Student: The target is the B30.2/SPRY domain-containing protein from Euteleosteomorpha.
Target sequence: DSCELTIDTNTVNKHIKLSDNNRKVTYVEEDQSYPDHPDRFDYWPQLLCRTGLTGRCYWEVEWRGRVNLSVSYRGIRRKGNSGDCLFGYNDQSWSLRCSYEGYYVRHNETVTRITSSSSSFSGRVAVYVDCPAGSLSFYRVSSDTLIHLHTFSTTFTEPLYPGFRFWSYGSSVSLC
Starting binder, a 71-residue minibinder: MTFNEILAMFKDELRRTQAELGRILDAADLNRKLAKIYIEDIADVSRDIALAKEDRRAYRAAGGEEDADDD

Here is the predicted structure of the unmutated complex.
């Protein structure tokens, strides 16, 4: 069920820098001067991965700083400063927020806090989606052990695209 | 120009003015929602700061040292 993620460079906000053979994304102050594109997020520092998921998929990422690890339907709004564009603030997207204080999840604006035993500026998260079953699960990875964070149970009606959102300059996500 | 034509002109102006008010009210609502998002972010980062300060205090109490002490 392991899936390899690929960044859809046409969706990447102009303040997100790609590095490490497009395996790492970092939120930066410098405009990267990407061409305008109808699929590009132009306000929120967000991006989507290229392949729509319709089955079971497992992936891991390393995060640093203040980020959201998300999945979204393809049709999420791209332009403007509305919550309709922001992962977790609409019915099109599901999000895990990762920061020093720990983790919480958001869907359709609603937040669910997750109890955490320690604070960290960085971490490793595993995501498992079973699209036919309607489940999306987040785990933190500690010494090769998966520690469950949250499971969304719903009905997915469209293919799901992994995505990332950044809150602070210097924050990053590395595809594992 | 007939009275019917004059009234049609005024009704068209009314329609256009009502539409513009609607757009203004929608923009105000959007600004309110955007402000809420930033207020939440401020609260989030404030909690991160508070926790990092707490951890730094615990680290220092256990004998830990850092480069700068010009806080």
């Amino acid at each position: 069920d392991s899936c390899e993620l690929t960044i859809d460079t046409n969706t990447v906000n102009k303040h997100i820098k790609l590095s490490d053979n497009n395996r790492k994304v970092t939120y930066v102050e410098e405009d990267q001067s990407y061409p305008d594109h109808p699929d590009r997020f132009d306000y929120w520092p967000q991006l989507l991965c290229r392949t729509g998921l319709t089955g079971r998929c497992y992936w891991e990422v390393e995060w640093r700083g203040r980020v959201n690890l998300s999945v979204s339907y393809r049709g999420i709004r791209r332009k403007g400063n509305s919550g309709d564009c922001l992962f977790g603030y609409n019915d099109q997207s599901w999000s895990l927020r990762c920061s020093y204080e720990g983790y919480y999840v958001r869907h359709n604006e609603t937040v669910t806090r997750i109890t955490s035993s320690s604070s960290s500026f960085s971490g490793r998260v595993a995501v498992y989606v079973d699209c036919p079953a309607g489940s999306l699960s987040f785990y933190r990875v500690s010494s090769d052990t998966l520690i469950h964070l949250h499971t969304f149970s719903t009905t997915f009606t469209e293919p799901l695209y992994p995505g990332f959102r950044f809150w602070s300059y210097g924050s990053s996500v590395s595809l594992c | 120009m007939t009275f019917n034509e004059i009234l049609a002109m005024f009704k068209d102006e009314l329609r256009r003015t009502q539409a513009e008010l609607g757009r203004i009210l929608d923009a105000a609502d959007l600004n309110r929602k955007l402000a809420k998002i930033y207020i939440e972010d401020i609260a989030d980062v404030s909690r991160d700061i508070a926790l990092a300060k707490e951890d730094r205090r615990a680290y220092r109490a256990a004998g830990g040292e850092e480069d700068a002490d010009d806080d």
The structures here are computed, and "improved" or "reduced" reflects predicted interface scores, not measured affinities.

Student: Trial 1 is L34I/I37T/Y38R/E40Q, all on the binder's helix 2. In the template, Leu34 sits against the target's Trp44 and Asn81, and Ile37 against Trp44, Leu86 and Tyr89. Tyr38 hydrogen-bonds to Tyr43 and touches Trp44, while Glu40 hydrogen-bonds to Tyr89 and pairs with Arg106. What happens?

Tutor: Predicted binding is strongly reduced, so the template stays. The new complex has no reliable modelled pose, and no new contacts can be read from it. One likely factor is that neutral Gln40 cannot form a salt bridge with Arg106, but the four replacements cannot be separated.

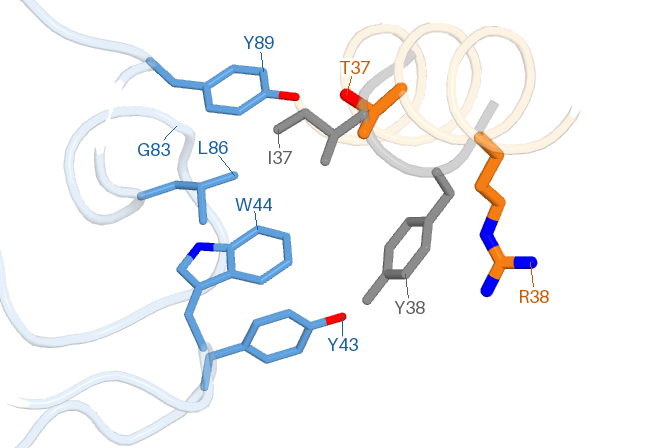
Close-up of I37T and Y38R, laid onto the earlier pose, with target residues Tyr43, Trp44, Gly83, Leu86 and Tyr89; old side chains are gray, new ones orange and target residues blue. The close-ups each come from a single predicted structure, whose polar contacts are dashed; the text goes by what most predictions agree on, which may be fewer bonds.

Student: Trial 2 is a single replacement, D55G, near the end of the binder's helix 2. Asp55 touches the target's Tyr100 and hydrogen-bonds to it. Does glycine serve there?

Tutor: Predicted binding is reduced, and the template is kept. Gly55 has only a slight contact with Tyr100. Glycine has no side chain, which probably explains the lost hydrogen bond.

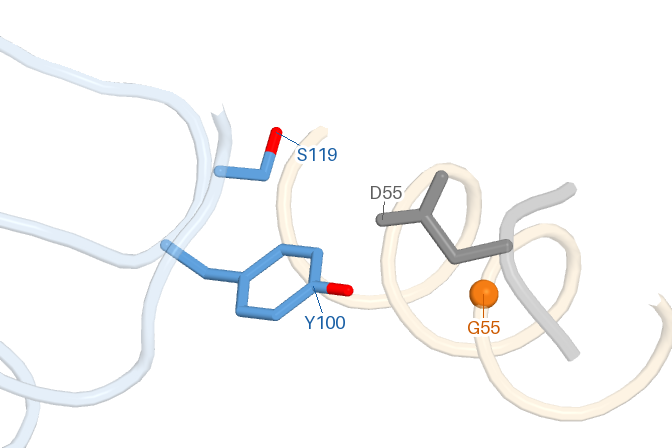
Close-up of D55G with target residues Tyr100 and Ser119.

Student: In trial 3, I37L swaps one greasy side chain for another of equal size. Ile37 of the binder lies against Trp44, Leu86 and Tyr89 of the target. Does the branching matter?

Tutor: It seems to: predicted binding is reduced, and the template does not change. The model places the leucine variant without confidence, so its contacts are unknown. Size and polarity hardly differ, so the available contacts don't explain the result.

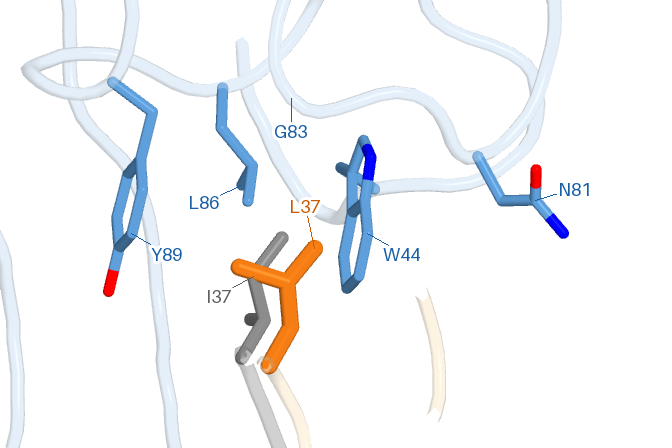
Close-up of I37L with target residues Trp44, Asn81, Gly83, Leu86 and Tyr89.

Student: Trial 4 combines Y38I/D41G/V45E/D55K on helix 2. Tyr38 bonds to the target's Tyr43 and touches Trp44. Asp41 pairs with Arg66 and touches Trp167, Val45 rests on Arg66, and Asp55 holds Tyr100 by contact and hydrogen bond. How does the set fare?

Tutor: The set leaves predicted binding strongly reduced, and the template remains as before. Again there is no dependable pose. Gly41 cannot offer Arg66 a negative charge, a plausible part of the loss, though no single replacement can be blamed.

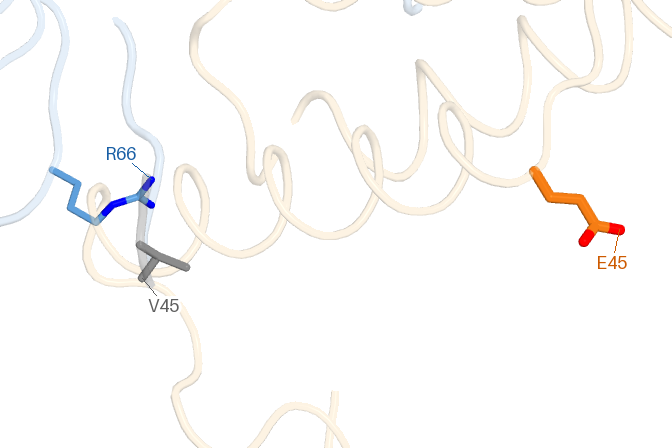
Close-up of V45E, laid onto the earlier pose, with target residue Arg66.

Student: Trial 5 is Y38F/D48Q. Tyr38 has its hydrogen bond to the target's Tyr43 and its contact with Trp44. Asp48, further along helix 2, pairs with Arg66, hydrogen-bonds to Ser99 and to the backbone of Glu101, and touches Tyr100, despite the like charge of Glu101 nearby. Are these gentle changes tolerated?

Tutor: They are not; predicted binding is strongly reduced and the template stands. The variant's pose is too uncertain to read. Phenylalanine lacks tyrosine's hydroxyl, and glutamine lacks aspartate's charge, so either loss could contribute.

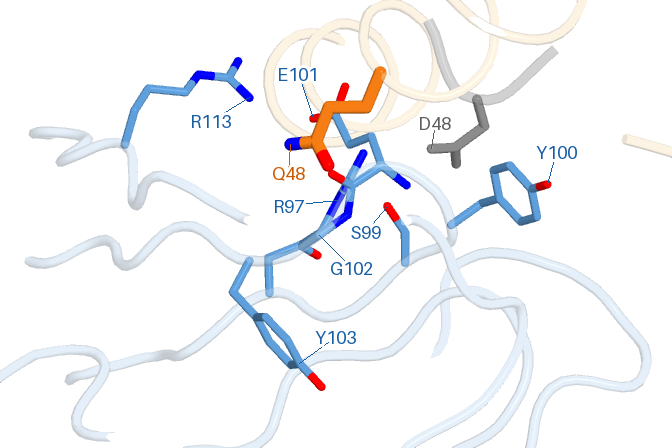
Close-up of D48Q, laid onto the earlier pose, with target residues Arg97, Ser99, Tyr100, Glu101, Gly102, Tyr103 and Arg113.

Student: Trial 6 is Y38T/E40D/D41N/D44L, again on helix 2. Tyr38 meets Tyr43 and Trp44, Glu40 meets Tyr89 and Arg106, and Asp41 meets Arg66 and Trp167. Asp44 pairs with Arg97 and hydrogen-bonds to Tyr104, with the target's Glu101 close by. What is the verdict?

Tutor: Predicted binding is strongly reduced, which leaves the template in place. No trustworthy pose emerges. Asn41 and Leu44 both remove negative charge opposite target arginines, which may well hurt, but the shares of the four replacements stay unknown.

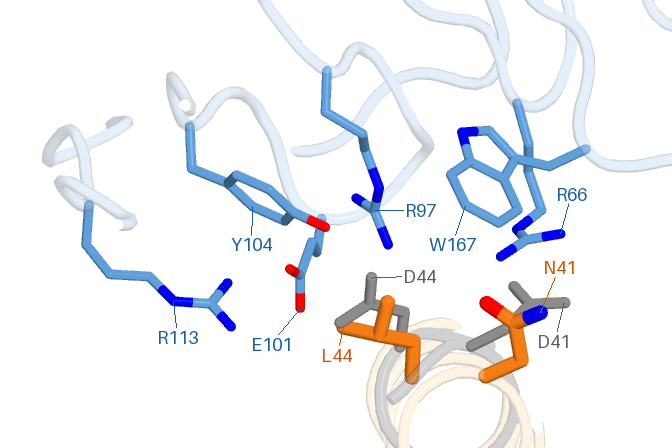
Close-up of D44L and D41N, laid onto the earlier pose, with target residues Arg66, Arg97, Glu101, Tyr104, Arg113 and Trp167.

Student: Trial 7 tests D48N alone. Asp48 of the binder still has its salt bridge with Arg66, its hydrogen bonds to Ser99 and the Glu101 backbone, and its contact with Tyr100. Asparagine is nearly the same size, so is the charge important?

Tutor: The prediction suggests so: this one replacement leaves predicted binding strongly reduced, and the template is retained. Its pose is not reliable enough to list contacts. Neutral asparagine cannot make the salt bridge with Arg66, the likeliest reason.

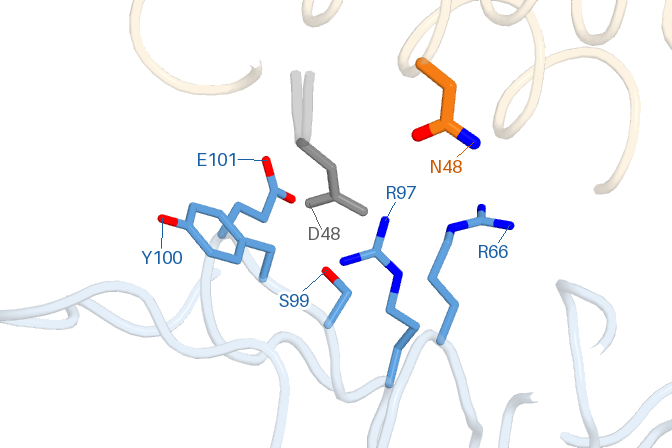
Close-up of D48N, laid onto the earlier pose, with target residues Arg66, Arg97, Ser99, Tyr100 and Glu101.

Student: Trial 8 is I37A/L51I. Ile37 covers the target's Trp44, Leu86 and Tyr89; Leu51, later on helix 2, touches Tyr100 and Glu101. What do these two do together?

Tutor: Predicted binding is strongly improved, and this variant becomes the template. Ala37 keeps only Tyr89, while Ile51 keeps both of its neighbors. Elsewhere Met1, Ile6 and Met9 of the binder now reach the target's Phe121, and Leu30 loses Ser82. That added greasy contact may explain the gain, but how the two replacements bring it about is unclear.

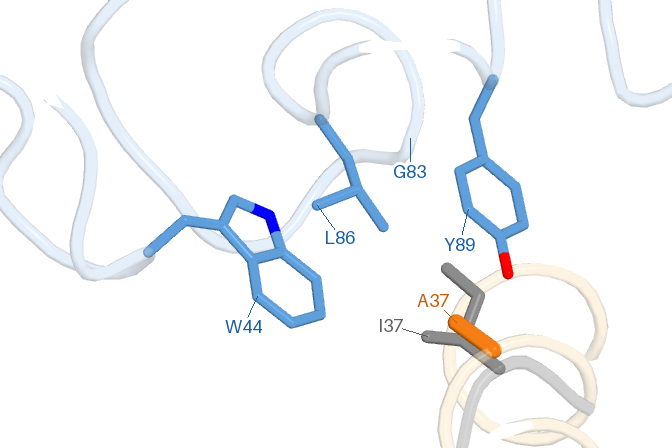
Close-up of I37A with target residues Trp44, Gly83, Leu86 and Tyr89.

Student: Trial 9 builds on that with A52V. Ala52, on helix 2, touches the target's Tyr100. Does a larger side chain fit?

Tutor: Predicted binding is improved, and Val52 enters the template. It touches the same Tyr100. Valine is larger and greasier than alanine, so it probably covers more of that aromatic residue.

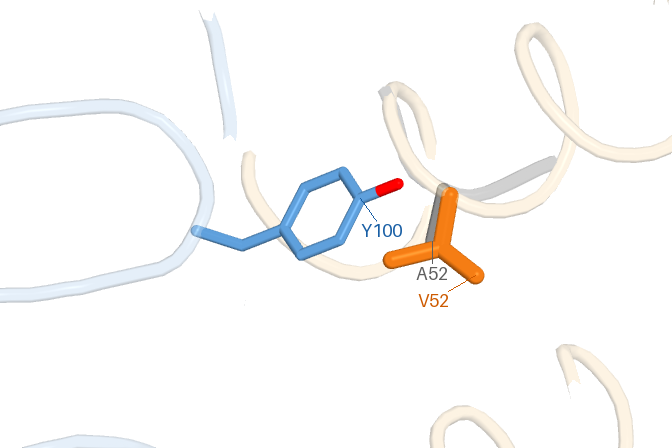
Close-up of A52V with target residue Tyr100.

Student: Trial 10 is T17Y/A37I/S46T/I51L, which returns positions 37 and 51 to their starting residues. Ala37 touches Tyr89 and Ile51 touches Tyr100 and Glu101, while Thr17 on helix 1 and Ser46 on helix 2 have no steady target contact. Does the combination help?

Tutor: With all four in place, predicted binding is improved, and the template now carries them. Ile37 regains Trp44 and Leu86 alongside Tyr89, Leu51 keeps its contacts, Tyr17 lightly touches Arg165 and Trp167, and Thr46 still meets nothing. Around them, Arg16 gains a hydrogen bond to the backbone of Trp167, Asp41 shifts its salt bridge from Arg66 to Arg165, and Asp44 gains one with Arg66. Glu20 loses its hydrogen bond to Tyr43, and Tyr38 its contact with Trp44. The wider greasy cover from Ile37 may help, but no single replacement earns the credit.

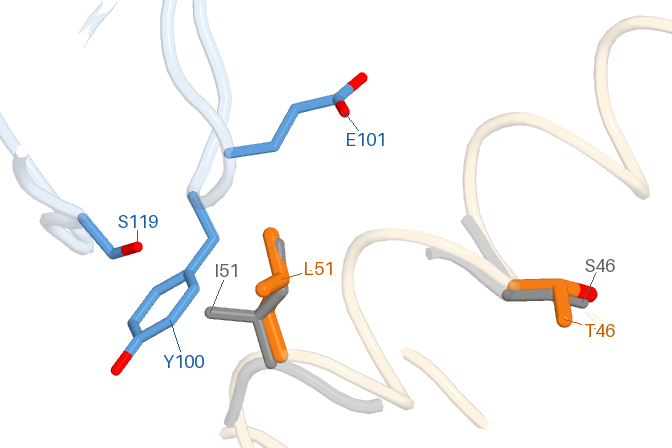
Close-up of I51L and S46T with target residues Tyr100, Glu101 and Ser119.

Student: Trial 11 is F10E. Phe10, on the binder's helix 1, sits against Arg66, Tyr100 and Phe121 of the target. Could a glutamate use that arginine instead?

Tutor: Not in the model. Predicted binding is strongly reduced, so Phe10 stays in the template. Glu10 has no steady target contact, and Met1, Ile6 and Met9 all lose Phe121. A charged side chain is probably a poor substitute for an aromatic one beside Tyr100 and Phe121.

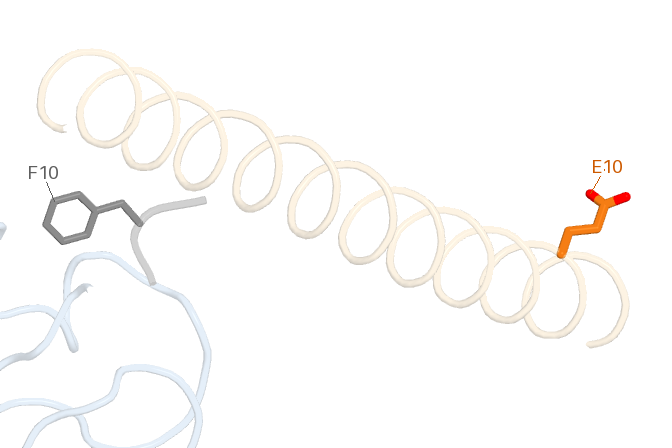
Close-up of F10E, with the old binder laid onto the new pose and no target residue close enough to be drawn.

Student: Trial 12 is R47Y. Arg47, on helix 2, touches the target's Glu101 and forms a salt bridge with it, but it also lies near the like charges of Arg97 and Arg113. What does tyrosine change?

Tutor: Predicted binding is essentially unchanged, and the template keeps Arg47. Tyr47 still touches Glu101. Losing the salt bridge may be offset by losing the repulsion from the two arginines.

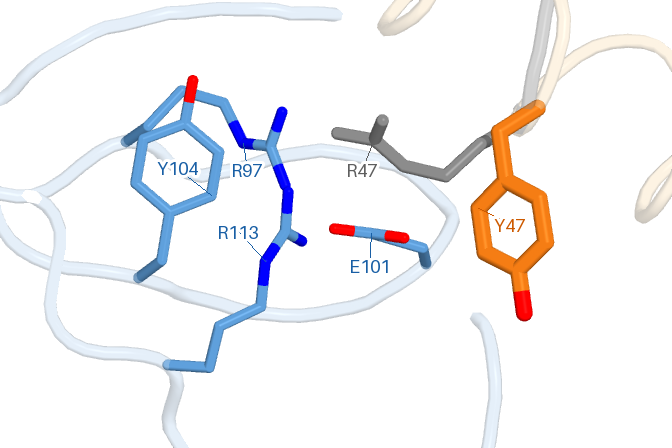
Close-up of R47Y with target residues Arg97, Glu101, Tyr104 and Arg113.

Student: Trial 13 is E20W/D41K/V52F/D55F. Glu20 on helix 1 only grazes the target's Tyr43. On helix 2, Asp41 pairs with Arg165 and touches Trp167, Val52 touches Tyr100, and Asp55 touches and hydrogen-bonds to Tyr100. Do the larger side chains pay off?

Tutor: As a group they leave predicted binding strongly reduced, and the template carries on unaltered. There is no dependable pose. Lys41 would bring positive charge toward Arg165, a likely problem, but the others may matter too.

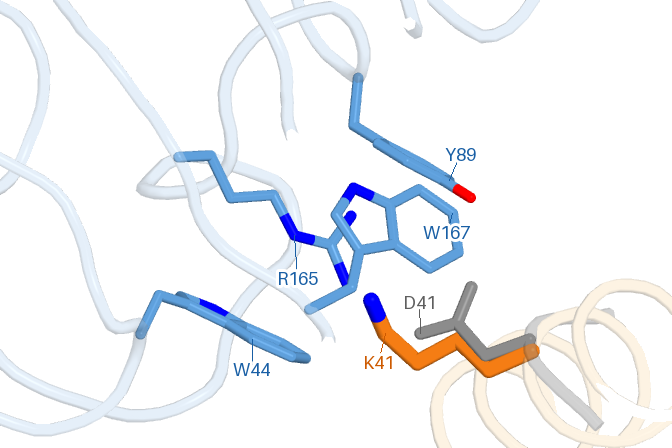
Close-up of D41K, laid onto the earlier pose, with target residues Trp44, Tyr89, Arg165 and Trp167.

Student: Trial 14 is F10L/K11R/A27E/D41E. Phe10 touches Arg66, Tyr100 and Phe121, and Asp41 pairs with Arg165 beside Trp167. Lys11 on helix 1 and Ala27 in a loop have no steady target contact. Are these milder changes acceptable?

Tutor: Predicted binding is reduced, though not drastically, and the template is unaffected. Leu10 keeps only Arg66. Glu41 pairs with Arg66 and Arg97 and still touches Trp167, while Asp44 loses its Arg66 salt bridge and its Trp167 contact. Arg11 and Glu27 meet nothing steady. New hydrogen bonds from Tyr17 to the Trp167 backbone and from Glu20 to Tyr43 evidently don't compensate. Leucine's lack of an aromatic ring may be part of the cause.

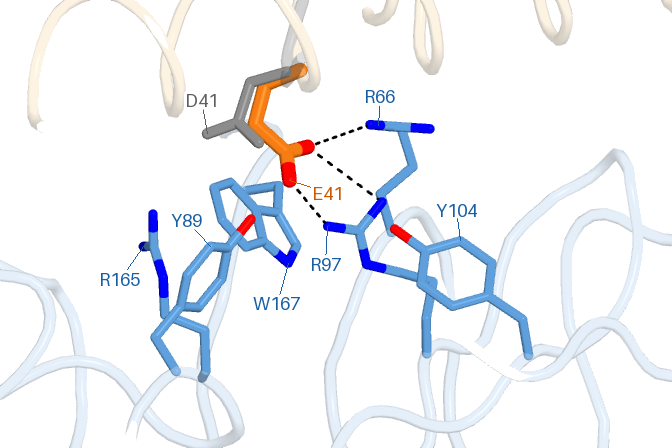
Close-up of D41E with target residues Arg66, Tyr89, Arg97, Tyr104, Arg165 and Trp167.

Student: Trial 15 is R16K/N31Y/R47N/D55E. Arg16 on helix 1 hydrogen-bonds to the Trp167 backbone and touches Tyr169; Asn31, in a loop, grazes Asn81. Arg47 pairs with Glu101, and Asp55 holds Tyr100. Where does this lead?

Tutor: To strongly reduced predicted binding, with the template left alone. Lys16 and Tyr31 have no steady target contact, Asn47 hydrogen-bonds to Glu101, and Glu55 keeps both interactions with Tyr100. Met1, Ile6 and Met9 lose Phe121. That lost greasy contact probably matters, but the replacement responsible cannot be identified.

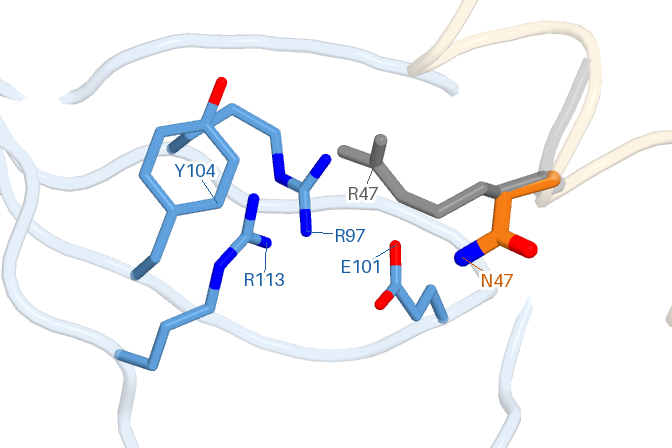
Close-up of R47N with target residues Arg97, Glu101, Tyr104 and Arg113.

Student: Trial 16 is E13W/R47M. Glu13, on helix 1, pairs with the target's Arg66, hydrogen-bonds to Ser168 and touches Trp167. Arg47 pairs with Glu101. Can tryptophan do more than glutamate?

Tutor: It gathers more neighbors, yet predicted binding is reduced and the template holds. Trp13 touches Tyr27, Trp167, Ser168 and Tyr169 and hydrogen-bonds to the Trp167 backbone; Met47 still touches Glu101. Arg16 trades its bond to the Trp167 backbone for a salt bridge with Glu29. Neither new side chain can form the old salt bridge, which may outweigh the added contact.

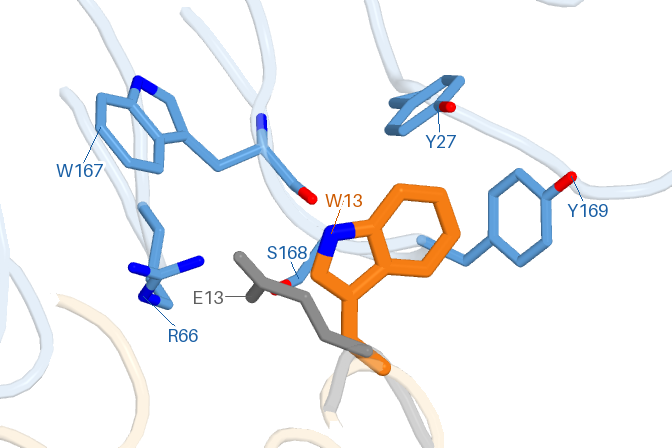
Close-up of E13W with target residues Tyr27, Arg66, Trp167, Ser168 and Tyr169.

Student: Trial 17 is F10N/E13N/R47M/V52L. Phe10 covers Arg66, Tyr100 and Phe121, Glu13 pairs with Arg66 and bonds to Ser168, Arg47 pairs with Glu101, and Val52 touches Tyr100. What does this mix do?

Tutor: Predicted binding is strongly reduced, and the template persists. Asn10 hydrogen-bonds to Arg66, Asn13 touches only Ser168, Met47 stays by Glu101 and Leu52 by Tyr100. Met9 loses Phe121 and Ser171. Small polar Asn10 probably cannot replace phenylalanine's greasy cover, though the set hides each separate effect.

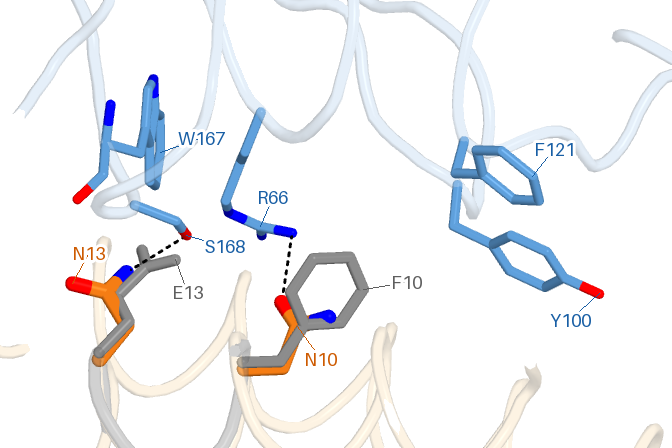
Close-up of E13N and F10N with target residues Arg66, Tyr100, Phe121, Trp167 and Ser168.

Student: Trial 18 is F10V/V45Y/D48Y/V52T. Phe10 has the same three neighbors, Val45 rests on Arg66, and Val52 touches Tyr100. Asp48 pairs with Arg66 and hydrogen-bonds to Ser99 and to the backbones of Tyr100 and Glu101. What is the result?

Tutor: Predicted binding is strongly reduced, and the template is not replaced. The pose is unreliable, so new contacts cannot be described. Tyr48 carries no negative charge for Arg66, a likely contributor among the four.

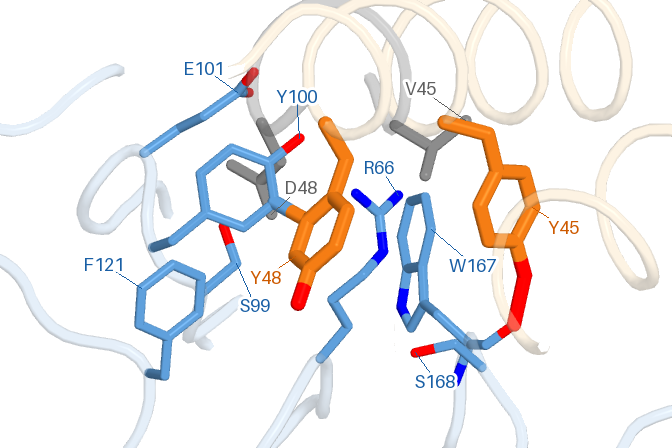
Close-up of D48Y and V45Y with target residues Arg66, Ser99, Tyr100, Glu101, Phe121, Trp167 and Ser168.

Student: Which design is the overall best, then?

Tutor: The template set in trial 10. It differs from the start by T17Y/S46T/A52V, and its predicted binding is strongly improved over the start.
Best design: MTFNEILAMFKDELRRYQAELGRILDAADLNRKLAKIYIEDIADVTRDIALVKEDRRAYRAAGGEEDADDD

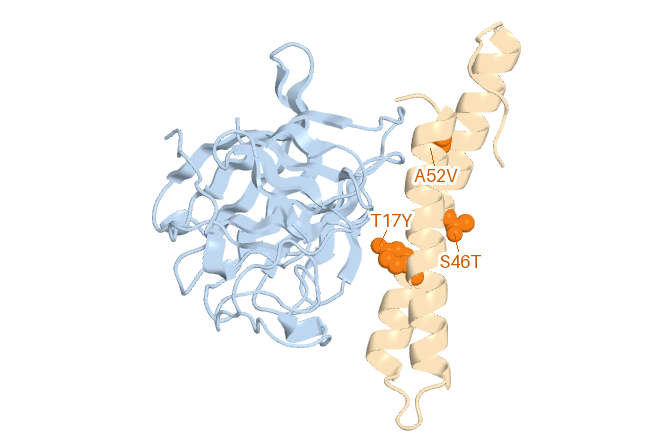
The whole final complex, with the target pale blue, the binder pale orange and the side chains that differ from the start as orange spheres.

Student: What does this target want from a binder?

Tutor: The predictions favor two helices that match its mix of arginines and aromatics. On helix 2, Asp48 is the clearest need: a negative charge near Arg66, since asparagine alone is strongly unfavorable. Asp41 and Asp44 also face arginines, and Glu40 faces Arg106; every set that changes them does worse, but always with other replacements present. Position 55 wants a side chain that can hydrogen-bond to Tyr100, so glycine is best avoided.

Student: And the greasy positions?

Tutor: On helix 1, Phe10 should stay large and aromatic beside Tyr100 and Phe121, and a charge there is strongly disfavored. Met1, Ile6 and Met9 add greasy contact with Phe121. On helix 2, valine at 52 beats alanine, while position 51 accepts leucine or isoleucine in the sets tried. Position 37 is subtler: leucine is worse than isoleucine in the starting design, yet alanine appears in an improved pair. Tyr38 is best kept, on weaker evidence, because it only changes within sets.

Student: Is anything flexible?

Tutor: Position 47 is, at least for tyrosine. Glu13 looks worth keeping for Arg66 and Ser168, and Arg16 for Trp167 and Tyr169, though neither is tested alone. Broadly, the predictions advise against removing negative charge facing the arginines, or putting polar or charged groups against Phe121.